# Fitting a minibinder to a DUF6915 protein

On the surface of a DUF6915 domain-containing protein from Bacteroidota lies a mostly helical patch where leucines, isoleucines and an alanine sit beside acidic and basic side chains. A 74-residue minibinder covers it with its first and fourth helices.

Target sequence: MNAYKHAELSAKRRGGLIEDYLPIHKFIDSTKELCSDNRHRILHNLWGIRRVINPIFGETIVNSSGRTINIKDLCEQDHILPDYGNKFIPTLHDFSQELASNLNTDLLDDFILTYENDDEVKELLLSPLAITGNKKSLFFTHNSWFINEIIPKIFPRKARITDFEISPSYFFESMNFTLWMDNGNSIPQSARKIQNMIVG

Starting binder: MTEKEKYRKKFKSAVLLFKFLGLSEKSKEEQEALLENPNATIEDYQEELAKVREELKNDPEQLKRFDVIVKVLF

Here is the predicted structure of the unmutated complex.
């Protein structure tokens, strides 16, 4: 489902106009420019919502009809679930499990050891490790796309990180495409399942 | 860079992740004070990590997160 179709779904469910929702749905899918298959969905999880989307767009929007819309609910119900057959919401850990076992994390050690310019930026850059327990997941933030495009949107008034040259293709090319990524053809181990969400 | 300085930087990264995860809230001020202490030794940092680990001993999920962070950073 493309971003326009997700925004149509949001407008049908919540009222207002497609234009009220389209910027958020386009942003969630913007990694398609970096990876053309379903591996691009690295923001399709709670980490992507809380650490990237919420800091950029806020926690709510008000639609053209004056209704307050929760952005986490919008992302999960109208974007992520439909992309996975309405069955589950993956975690960043699920994506990290698909990174090649031999992915060379030594490339990160100098930067991790030496970067001290801003504690909020460093916390964000390290957050995939905290969430996944997997050092390889640090490549989801330690790449030129995240550092040059995402961090300035989250922290527009902070000093830029310069000379970081690891391409996002380094992790995308190491990530295996699996059945769960293909419209939810299977369920990854740590995903939040729809039946678990109902049983409470 | 000296061994002490390397260790301090690793400890700082760990403290940021502990803060992010809500680990060791009781020891938060002690960790921040240790980072600001120019006379802190590698042993001081190690003692603090051991203290945090002891505080988490009855919380298996948090202890697992702590152990992963320490293993990756140190």
């Amino acid at each position: 489902m493309n971003a326009y179709k997700h925004a149509e779904l949001s407008a049908k469910r919540r009222g207002g106009l497609i234009e009220d929702y389209l910027p958020i749905h386009k942003f969630i899918d913007s990694t398609k420019e970096l990876c053309s298959d379903n591996r691009h969905r690295i923001l399709h999880n709670l980490w992507g919502i809380r650490r990237v989307i919420n800091p950029i767009f806020g926690e709510t929007i008000v639609n053209s009809s004056g209704r307050t819309i929760n952005i986490k609910d919008l992302c999960e119900q109208d974007h992520i679930l439909p992309d996975y057959g309405n069955k589950f919401i993956p975690t960043l850990h699920d994506f990290s499990q698909e990174l090649a076992s031999n992915l060379n994390t030594d490339l990160l050690d100098d930067f991790i050891l030496t970067y001290e310019n801003d504690d909020e930026v460093k916390e964000l850059l390290l957050s995939p490790l905290a969430i996944t327990g997997n050092k390889k997941s640090l490549f989801f933030t330690h790449n030129s796309w995240f550092i040059n495009e995402i961090i300035p949107k989250i922290f527009p008034r902070k000093a830029r990180i310069t000379d970081f040259e690891i391409s996002p293709s380094y992790f995308f090319e190491s990530m295996n495409f699996t059945l769960w990524m293909d419209n939810g053809n299977s369920i990854p181990q740590s995903a939040r399942k729809i039946q678990n969400m109902i049983v409470g | 860079m000296t061994e002490k300085e390397k260790y301090r930087k690793k400890f700082k990264s760990a403290v940021l992740l502990f803060k992010f995860l809500g680990l060791s809230e009781k020891s938060k001020e002690e960790q921040e004070a240790l980072l600001e202490n120019p006379n802190a030794t590698i042993e001081d940092y190690q003692e603090e990590l051991a203290k945090v680990r002891e505080e988490l001993k009855n919380d298996p999920e948090q202890l697992k997160r702590f152990d992963v962070i320490v293993k990756v950073l140190f």

All structures and outcomes here are computed predictions, untested by experiment. Each variant makes two substitutions in the template, the best design so far, and is compared with it.

## 1. Lys9 to Trp, Leu16 to Tyr

On binder helix 1, Lys9 touches target Leu113 and forms a salt bridge with Glu116, while Leu16 rests against target Asp119 and Lys122. Can aromatic rings replace them?

Result: The variant ranks far worse, with no reliable binding pose. Lost charge pairing and added bulk are both plausible causes.

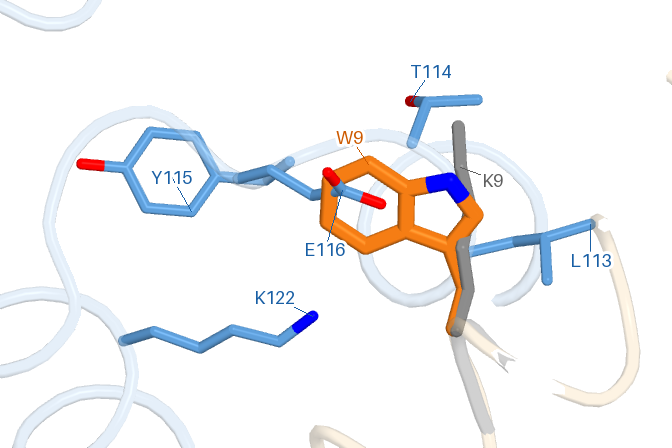
Lys9 to Trp, overlaid on the template's pose near target Leu113 and Glu116, with the old side chain gray, the new one orange and target residues blue. The close-ups each come from a single predicted structure, whose polar contacts are dashed; the text counts only contacts that most of the models share.

## 2. Lys71 to Glu, Val72 to Ala

On binder helix 4, Lys71 makes no lasting target contact, and Val72 sits against target Leu129 and Lys135. What do a charge reversal and a smaller side chain do?

Result: Predicted affinity rises, and this becomes the template. Ala72 keeps both contacts and adds a backbone hydrogen bond to target Lys135. Its smaller size may let the helix approach more closely, though Glu71 could contribute without steady contact.

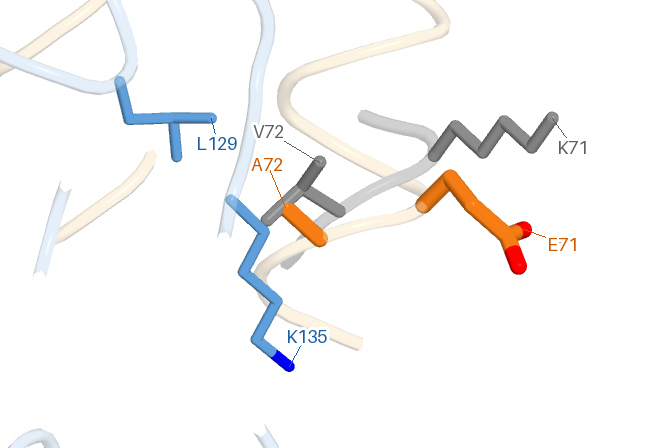
Val72 to Ala and Lys71 to Glu, with target Leu129 and Lys135.

## 3. Leu16 to Val, Ala72 to Asp

Leu16 meets target Asp119 and Lys122, while Ala72 meets target Leu129 and Lys135. How do valine and aspartate fare there?

Result: The pair is predicted to be severely damaging, leaving the binder's placement uncertain. A carboxylate beside the target's nonpolar Leu129 may be costly, and valine may lack reach.

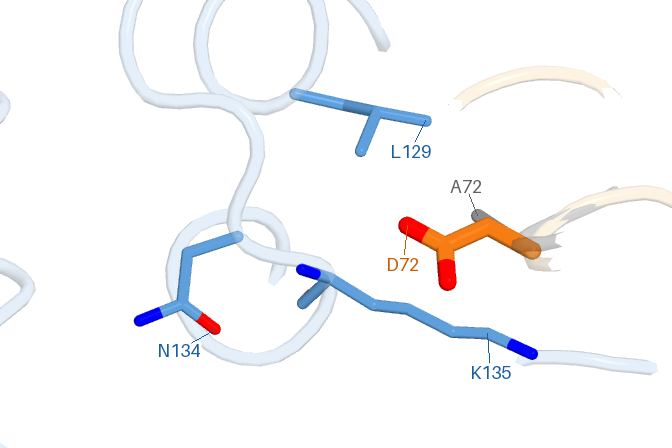
Ala72 to Asp, overlaid on the template's pose beside target Leu129 and Lys135.

## 4. Leu16 to Ala, Phe20 to Leu

Phe20 spans target Arg51, Glu123, Ser127, Ala130 and Ile131, one helical turn from where Leu16 touches target Asp119 and Lys122. What if both shrink?

Result: This is expected to be a much weaker binder. Ala16 reaches only target Lys122, and Leu20 only Ser127. The smaller side chains probably cover too little surface.

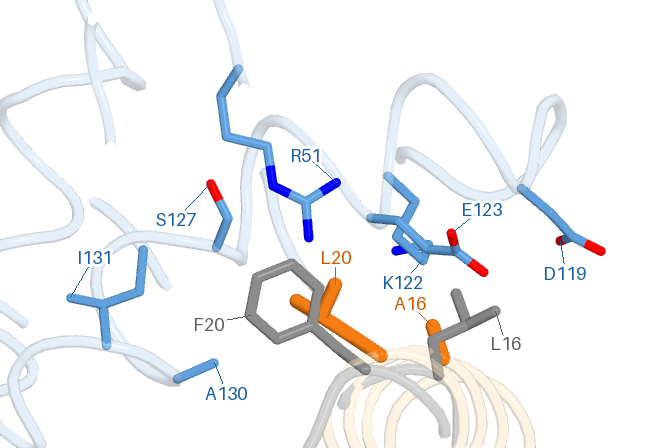
Phe20 to Leu and Leu16 to Ala, with target Arg51, Lys122, Ser127 and Ile131.

## 5. Ser13 to Thr, Ala72 to Glu

Ser13, on helix 1, hydrogen-bonds to target Lys122, and Ala72 lies against target Leu129 and Lys135. What comes of adding a methyl group and an acid?

Result: Predicted affinity falls sharply. Thr13 touches target Leu126 but loses the hydrogen bond, while Glu72 keeps alanine's contacts. Binder Lys12 also loses its salt bridge to target Asp119, and binder Leu17 its contact with Leu129, suggesting that helix 1 shifts.

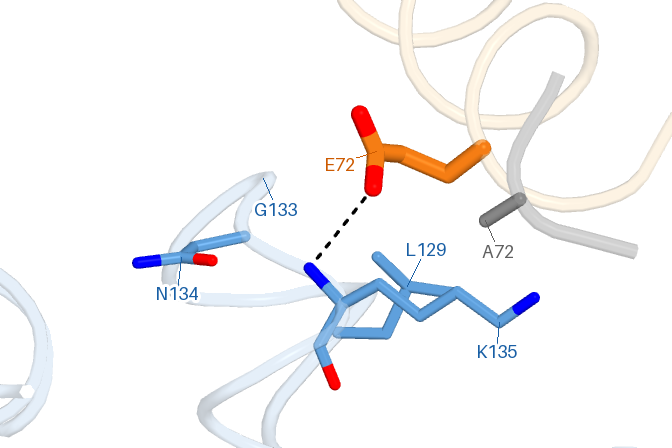
Ala72 to Glu, beside target Leu129 and Lys135.

## 6. Leu16 to Lys, Leu17 to Met

Leu16 faces target Asp119 and Lys122, whereas Leu17 faces the target's hydrophobic Leu126 and Leu129. Do longer, more flexible side chains suit them?

Result: The variant is predicted to bind far worse, and no clear pose emerges. Lys16 might be repelled by target Lys122, and methionine may fit less snugly than leucine.

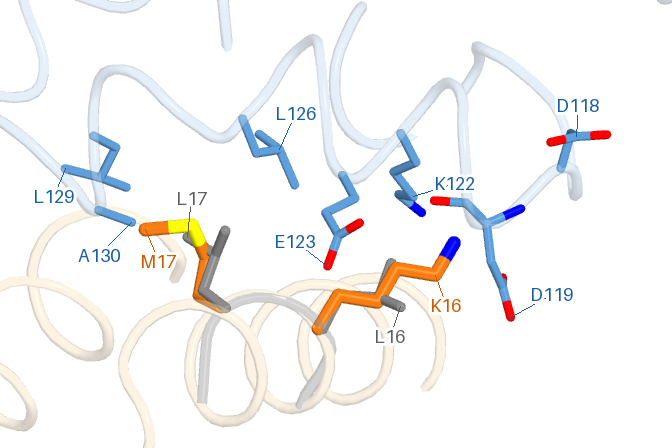
Leu16 to Lys and Leu17 to Met, overlaid on the template's pose near target Asp119, Lys122, Leu126 and Leu129.

## 7. Leu21 to Met, Ala72 to Asp

Leu21, on helix 1, touches target Ala130, and Ala72 contacts target Leu129 and Lys135. How does aspartate behave with this partner?

Result: It ranks far worse and cannot be placed reliably. Both Asp72 variants share this fate, which casts suspicion on the aspartate without clearing Met21.

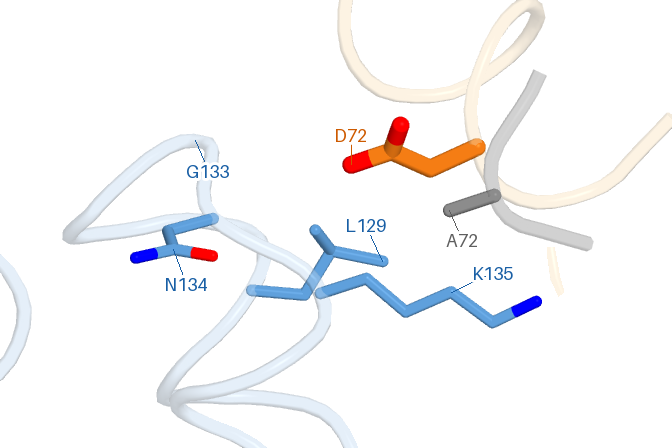
Ala72 to Asp, with target Leu129, Gly133, Asn134 and Lys135.

## 8. Leu16 to Ile, Leu73 to Met

Leu16 lies on target Asp119 and Lys122, and Leu73, on helix 4, on target Leu129. Does shape matter when both stay hydrophobic?

Result: The pair is predicted to be advantageous and joins the template. Ile16 contacts target Lys122 and Glu123, while Met73 just grazes target Ile112 and Leu129. Isoleucine may better fit the carbon stems of its charged neighbours, but either substitution could be responsible.

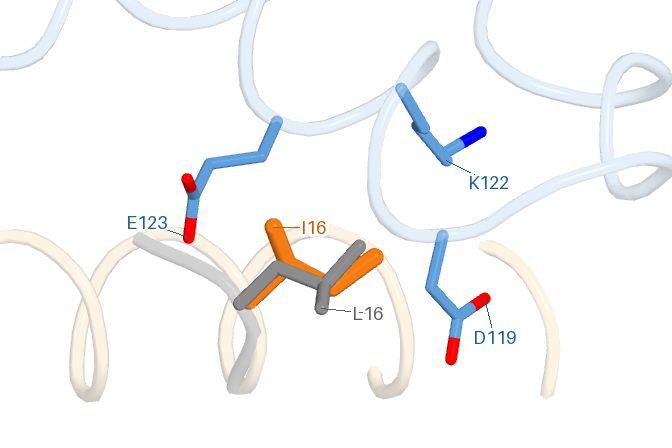
Leu16 to Ile, among target Asp119, Lys122 and Glu123.

## 9. Leu17 to Met, Leu21 to Ile

Leu17 covers target Leu126 and Leu129, and Leu21 covers target Ala130. What do the same kinds of exchange do here?

Result: A much weaker binder is expected. Met17 keeps both contacts and adds target Ala130, but Ile21 has no consistent contact. Losing Leu21's packing, or the cost of ordering a flexible methionine, may outweigh that addition.

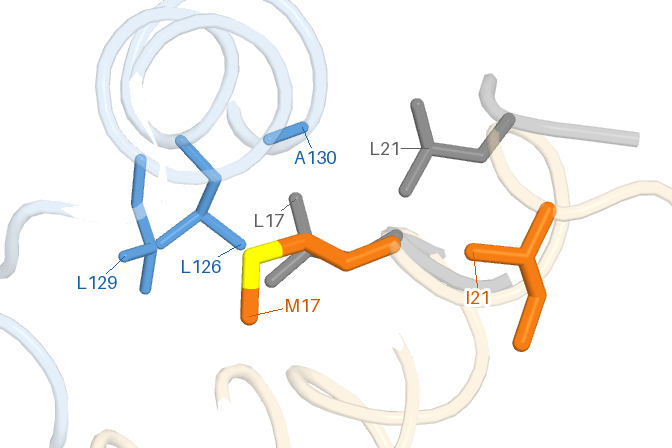
Leu17 to Met and Leu21 to Ile, with target Leu126, Leu129 and Ala130.

## 10. Ile16 to Asp, Phe20 to Trp

Ile16 touches target Lys122 and Glu123, next to Phe20's broad contact with target Arg51, Ser127 and their neighbours. Is this a place for an acid and a larger ring?

Result: Predicted affinity falls steeply, with no dependable pose. Asp16 may be repelled by target Asp119 and Glu123, and tryptophan may overfill the phenylalanine site.

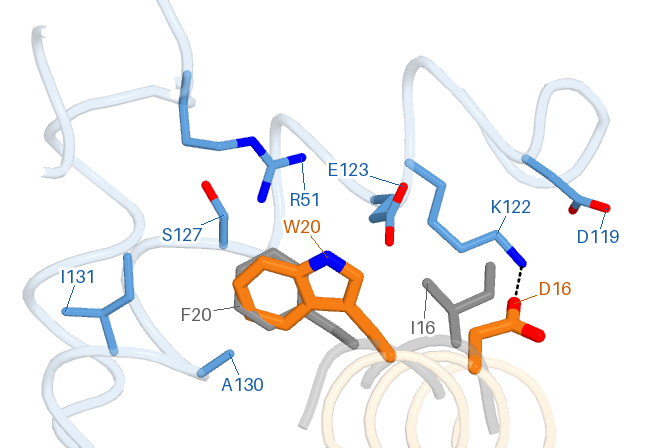
Ile16 to Asp and Phe20 to Trp, with target Arg51, Asp119, Glu123 and Ile131.

## 11. Leu17 to Tyr, Ala72 to Tyr

Both binder residues touch target Leu129, with Leu17 also reaching Leu126 and Ala72 reaching Lys135. How does this surface receive two tyrosines?

Result: They are predicted to be highly damaging, and the bound arrangement is unresolved. There is probably too little room for one or both rings.

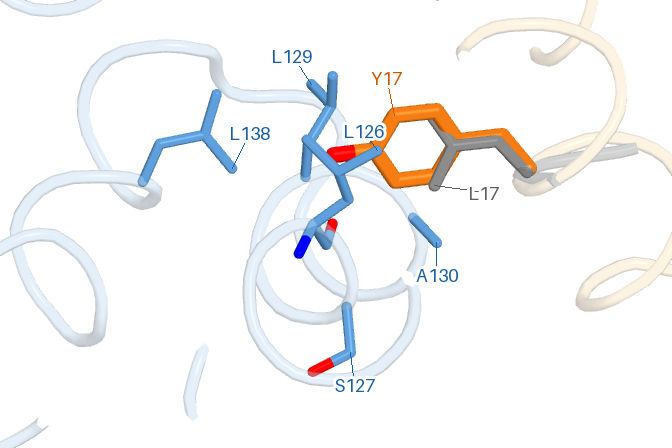
Leu17 to Tyr, overlaid on the template's pose near target Leu126, Leu129 and Leu138.

## 12. Lys9 to Thr, Lys10 to Asp

Both lysines lean on target Leu113, and Lys9 pairs with target Glu116. What if this stretch of helix 1 becomes less positive?

Result: The design ranks far worse and finds no convincing pose. Shorter side chains would likely give up packing on Leu113, and neither can supply the salt bridge.

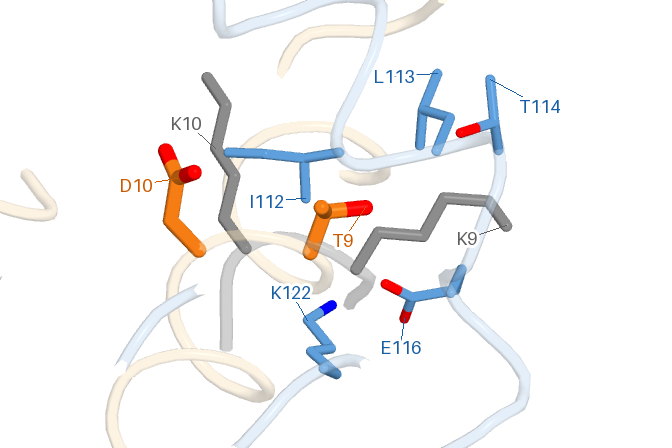
Lys9 to Thr and Lys10 to Asp, with target Leu113 and Glu116.

## 13. Lys9 to Leu, Lys12 to Asp

Lys9 and Lys12 form salt bridges with target Glu116 and Asp119, respectively. Can a hydrophobic residue and an acid take over?

Result: The variant is predicted to bind much worse. Leu9 still touches target Leu113 and Glu116, without the charge pair. Asp12 bridges to target Lys122 but sits near the like-charged Asp119, and binder Ser13 loses its hydrogen bond to Lys122. The new bridge apparently cannot repay these costs.

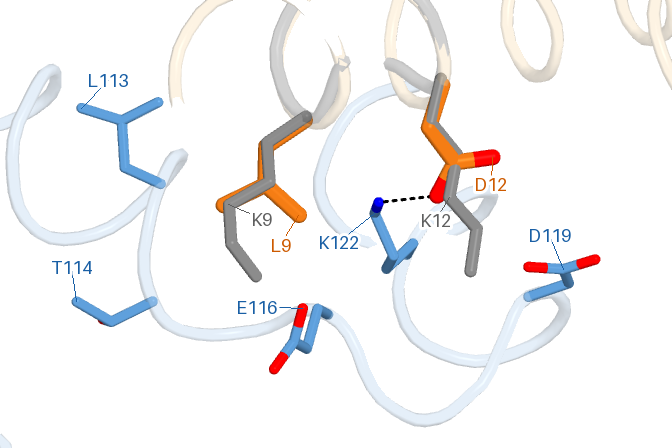
Lys9 to Leu and Lys12 to Asp, with target Leu113, Glu116, Asp119 and Lys122.

## 14. Lys10 to Phe, Ala72 to Gln

Lys10 rests on target Leu113, and Ala72 on target Leu129 and Lys135. How do an aromatic ring and a neutral amide compare?

Result: Predicted affinity falls. Phe10 adds contact with target Asp109, and Gln72 adds a hydrogen bond to the backbone of target Lys135, but binder Phe20 loses target Ile131. Local gains may come at the expense of the overall fit.

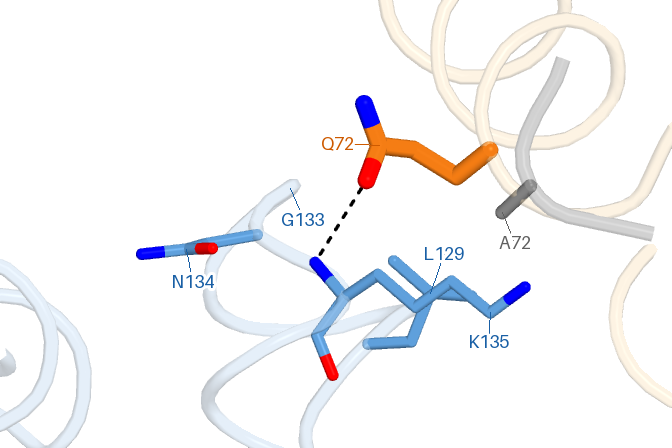
Ala72 to Gln, beside target Leu129 and Lys135.

## 15. Ser13 to Asn, Val68 to Ser

Ser13 hydrogen-bonds to target Lys122, while Val68, on helix 4, touches Gly133 in a target loop. What do these polar replacements change?

Result: This variant is expected to be a stronger binder and becomes the template. Asn13 keeps the hydrogen bond, adds another to the backbone of target Ile112, and nestles against target Lys122 and Leu126. Ser68 still touches Gly133. An amide can donate and accept hydrogen bonds at once, which may explain the gain, though Ser68 could share the credit.

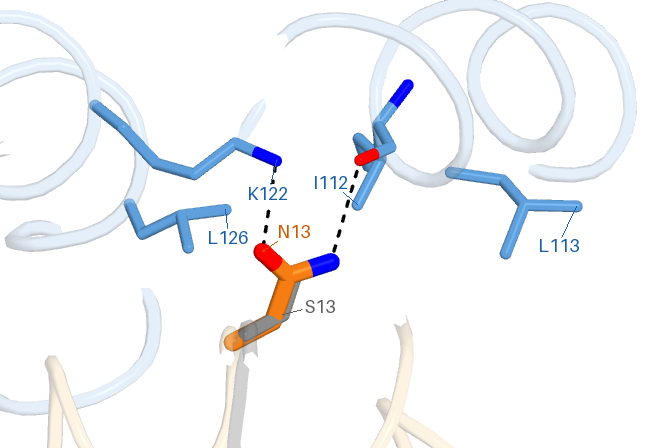
Ser13 to Asn, with target Ile112, Lys122 and Leu126.

## 16. Asn13 to Gln, Ala72 to Leu

Asn13 links target Ile112 and Lys122, and Ala72 adjoins target Leu129 and Lys135. What happens when both grow?

Result: The ranking is far worse, with no trustworthy pose. Glutamine's extra carbon may misalign the amide, and leucine may hold helix 4 away from the target.

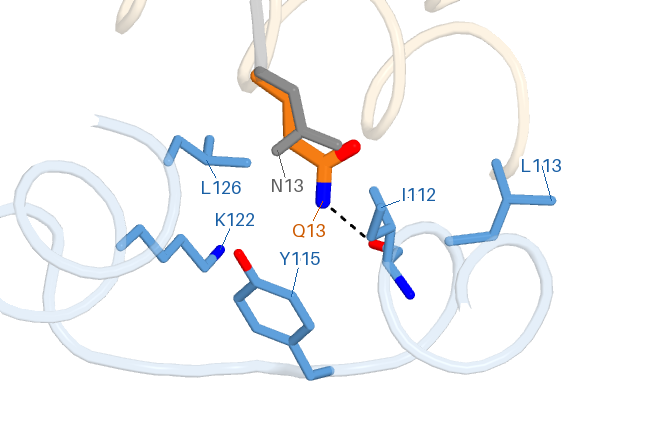
Asn13 to Gln, with target Ile112, Lys122 and Leu126.

## 17. Val15 to Leu, Ala72 to Gln

Val15, on helix 1, has no regular target contact, while Ala72 touches target Leu129 and Lys135. How does glutamine fare alongside a substitution outside the interface?

Result: The pair is predicted to bind worse. Leu15 remains uninvolved. Gln72 hydrogen-bonds to the backbones of target Gly133 and Lys135 but leaves Leu129. Binder Leu17 gains target Ala130, while binder Ser68 and Met73 lose Gly133 and Ile112, respectively. The longer glutamine plausibly displaces helix 4.

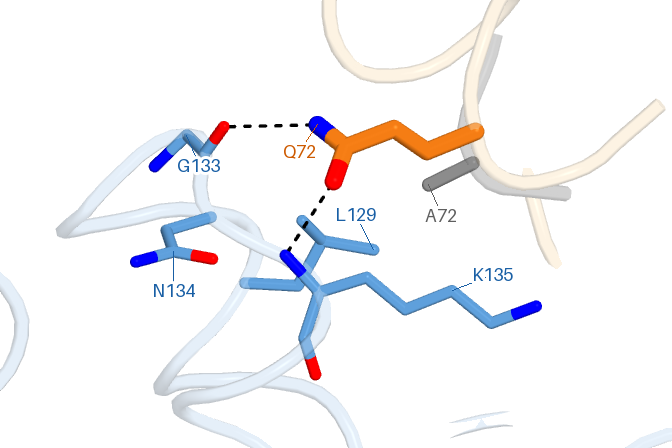
Ala72 to Gln, with target Leu129, Gly133 and Lys135.

## What this target wants from a binder

The best design is variant 15, which ranks far better than the start and carries Asn13, Ile16, Ser68, Glu71, Ala72 and Met73.

Final binder: MTEKEKYRKKFKNAVILFKFLGLSEKSKEEQEALLENPNATIEDYQEELAKVREELKNDPEQLKRFDSIVEAMF

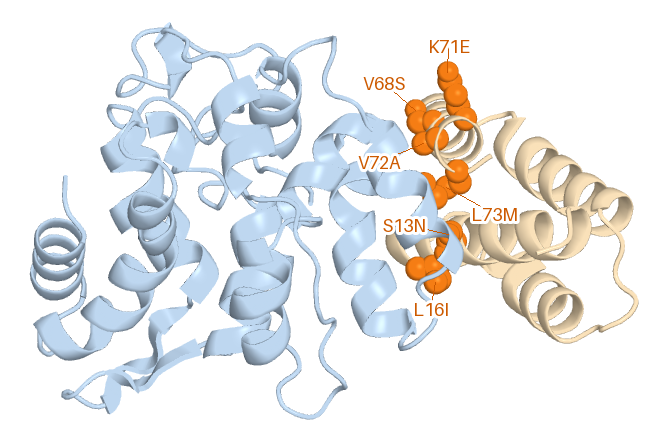
The final complex, with the target pale blue, the binder pale orange and side chains that differ from the start as orange spheres.

Because substitutions come in pairs, preferences at single positions are inferences. On helix 1, which carries most of the interface, the predictions favor lysines at 9, 10 and 12, covering target Leu113 and pairing with Glu116 and Asp119. They favor asparagine at 13, linking target Ile112 and Lys122, and isoleucine at 16. Leucines at 17 and 21 suit the target's hydrophobic Leu126, Leu129 and Ala130, and phenylalanine at 20 spans the surface beside them.

On helix 4, the predictions favor alanine at 72, close against target Leu129 and Lys135, and accommodate serine at 68, glutamate at 71 and methionine at 73.

They disfavor acids at binder positions 10, 12 and 16, bulk or negative charge at 72, and resizing the hydrophobic side chains of helix 1. Extra contacts alone do not ensure higher predicted affinity, since several variants gain one, lose others and rank worse.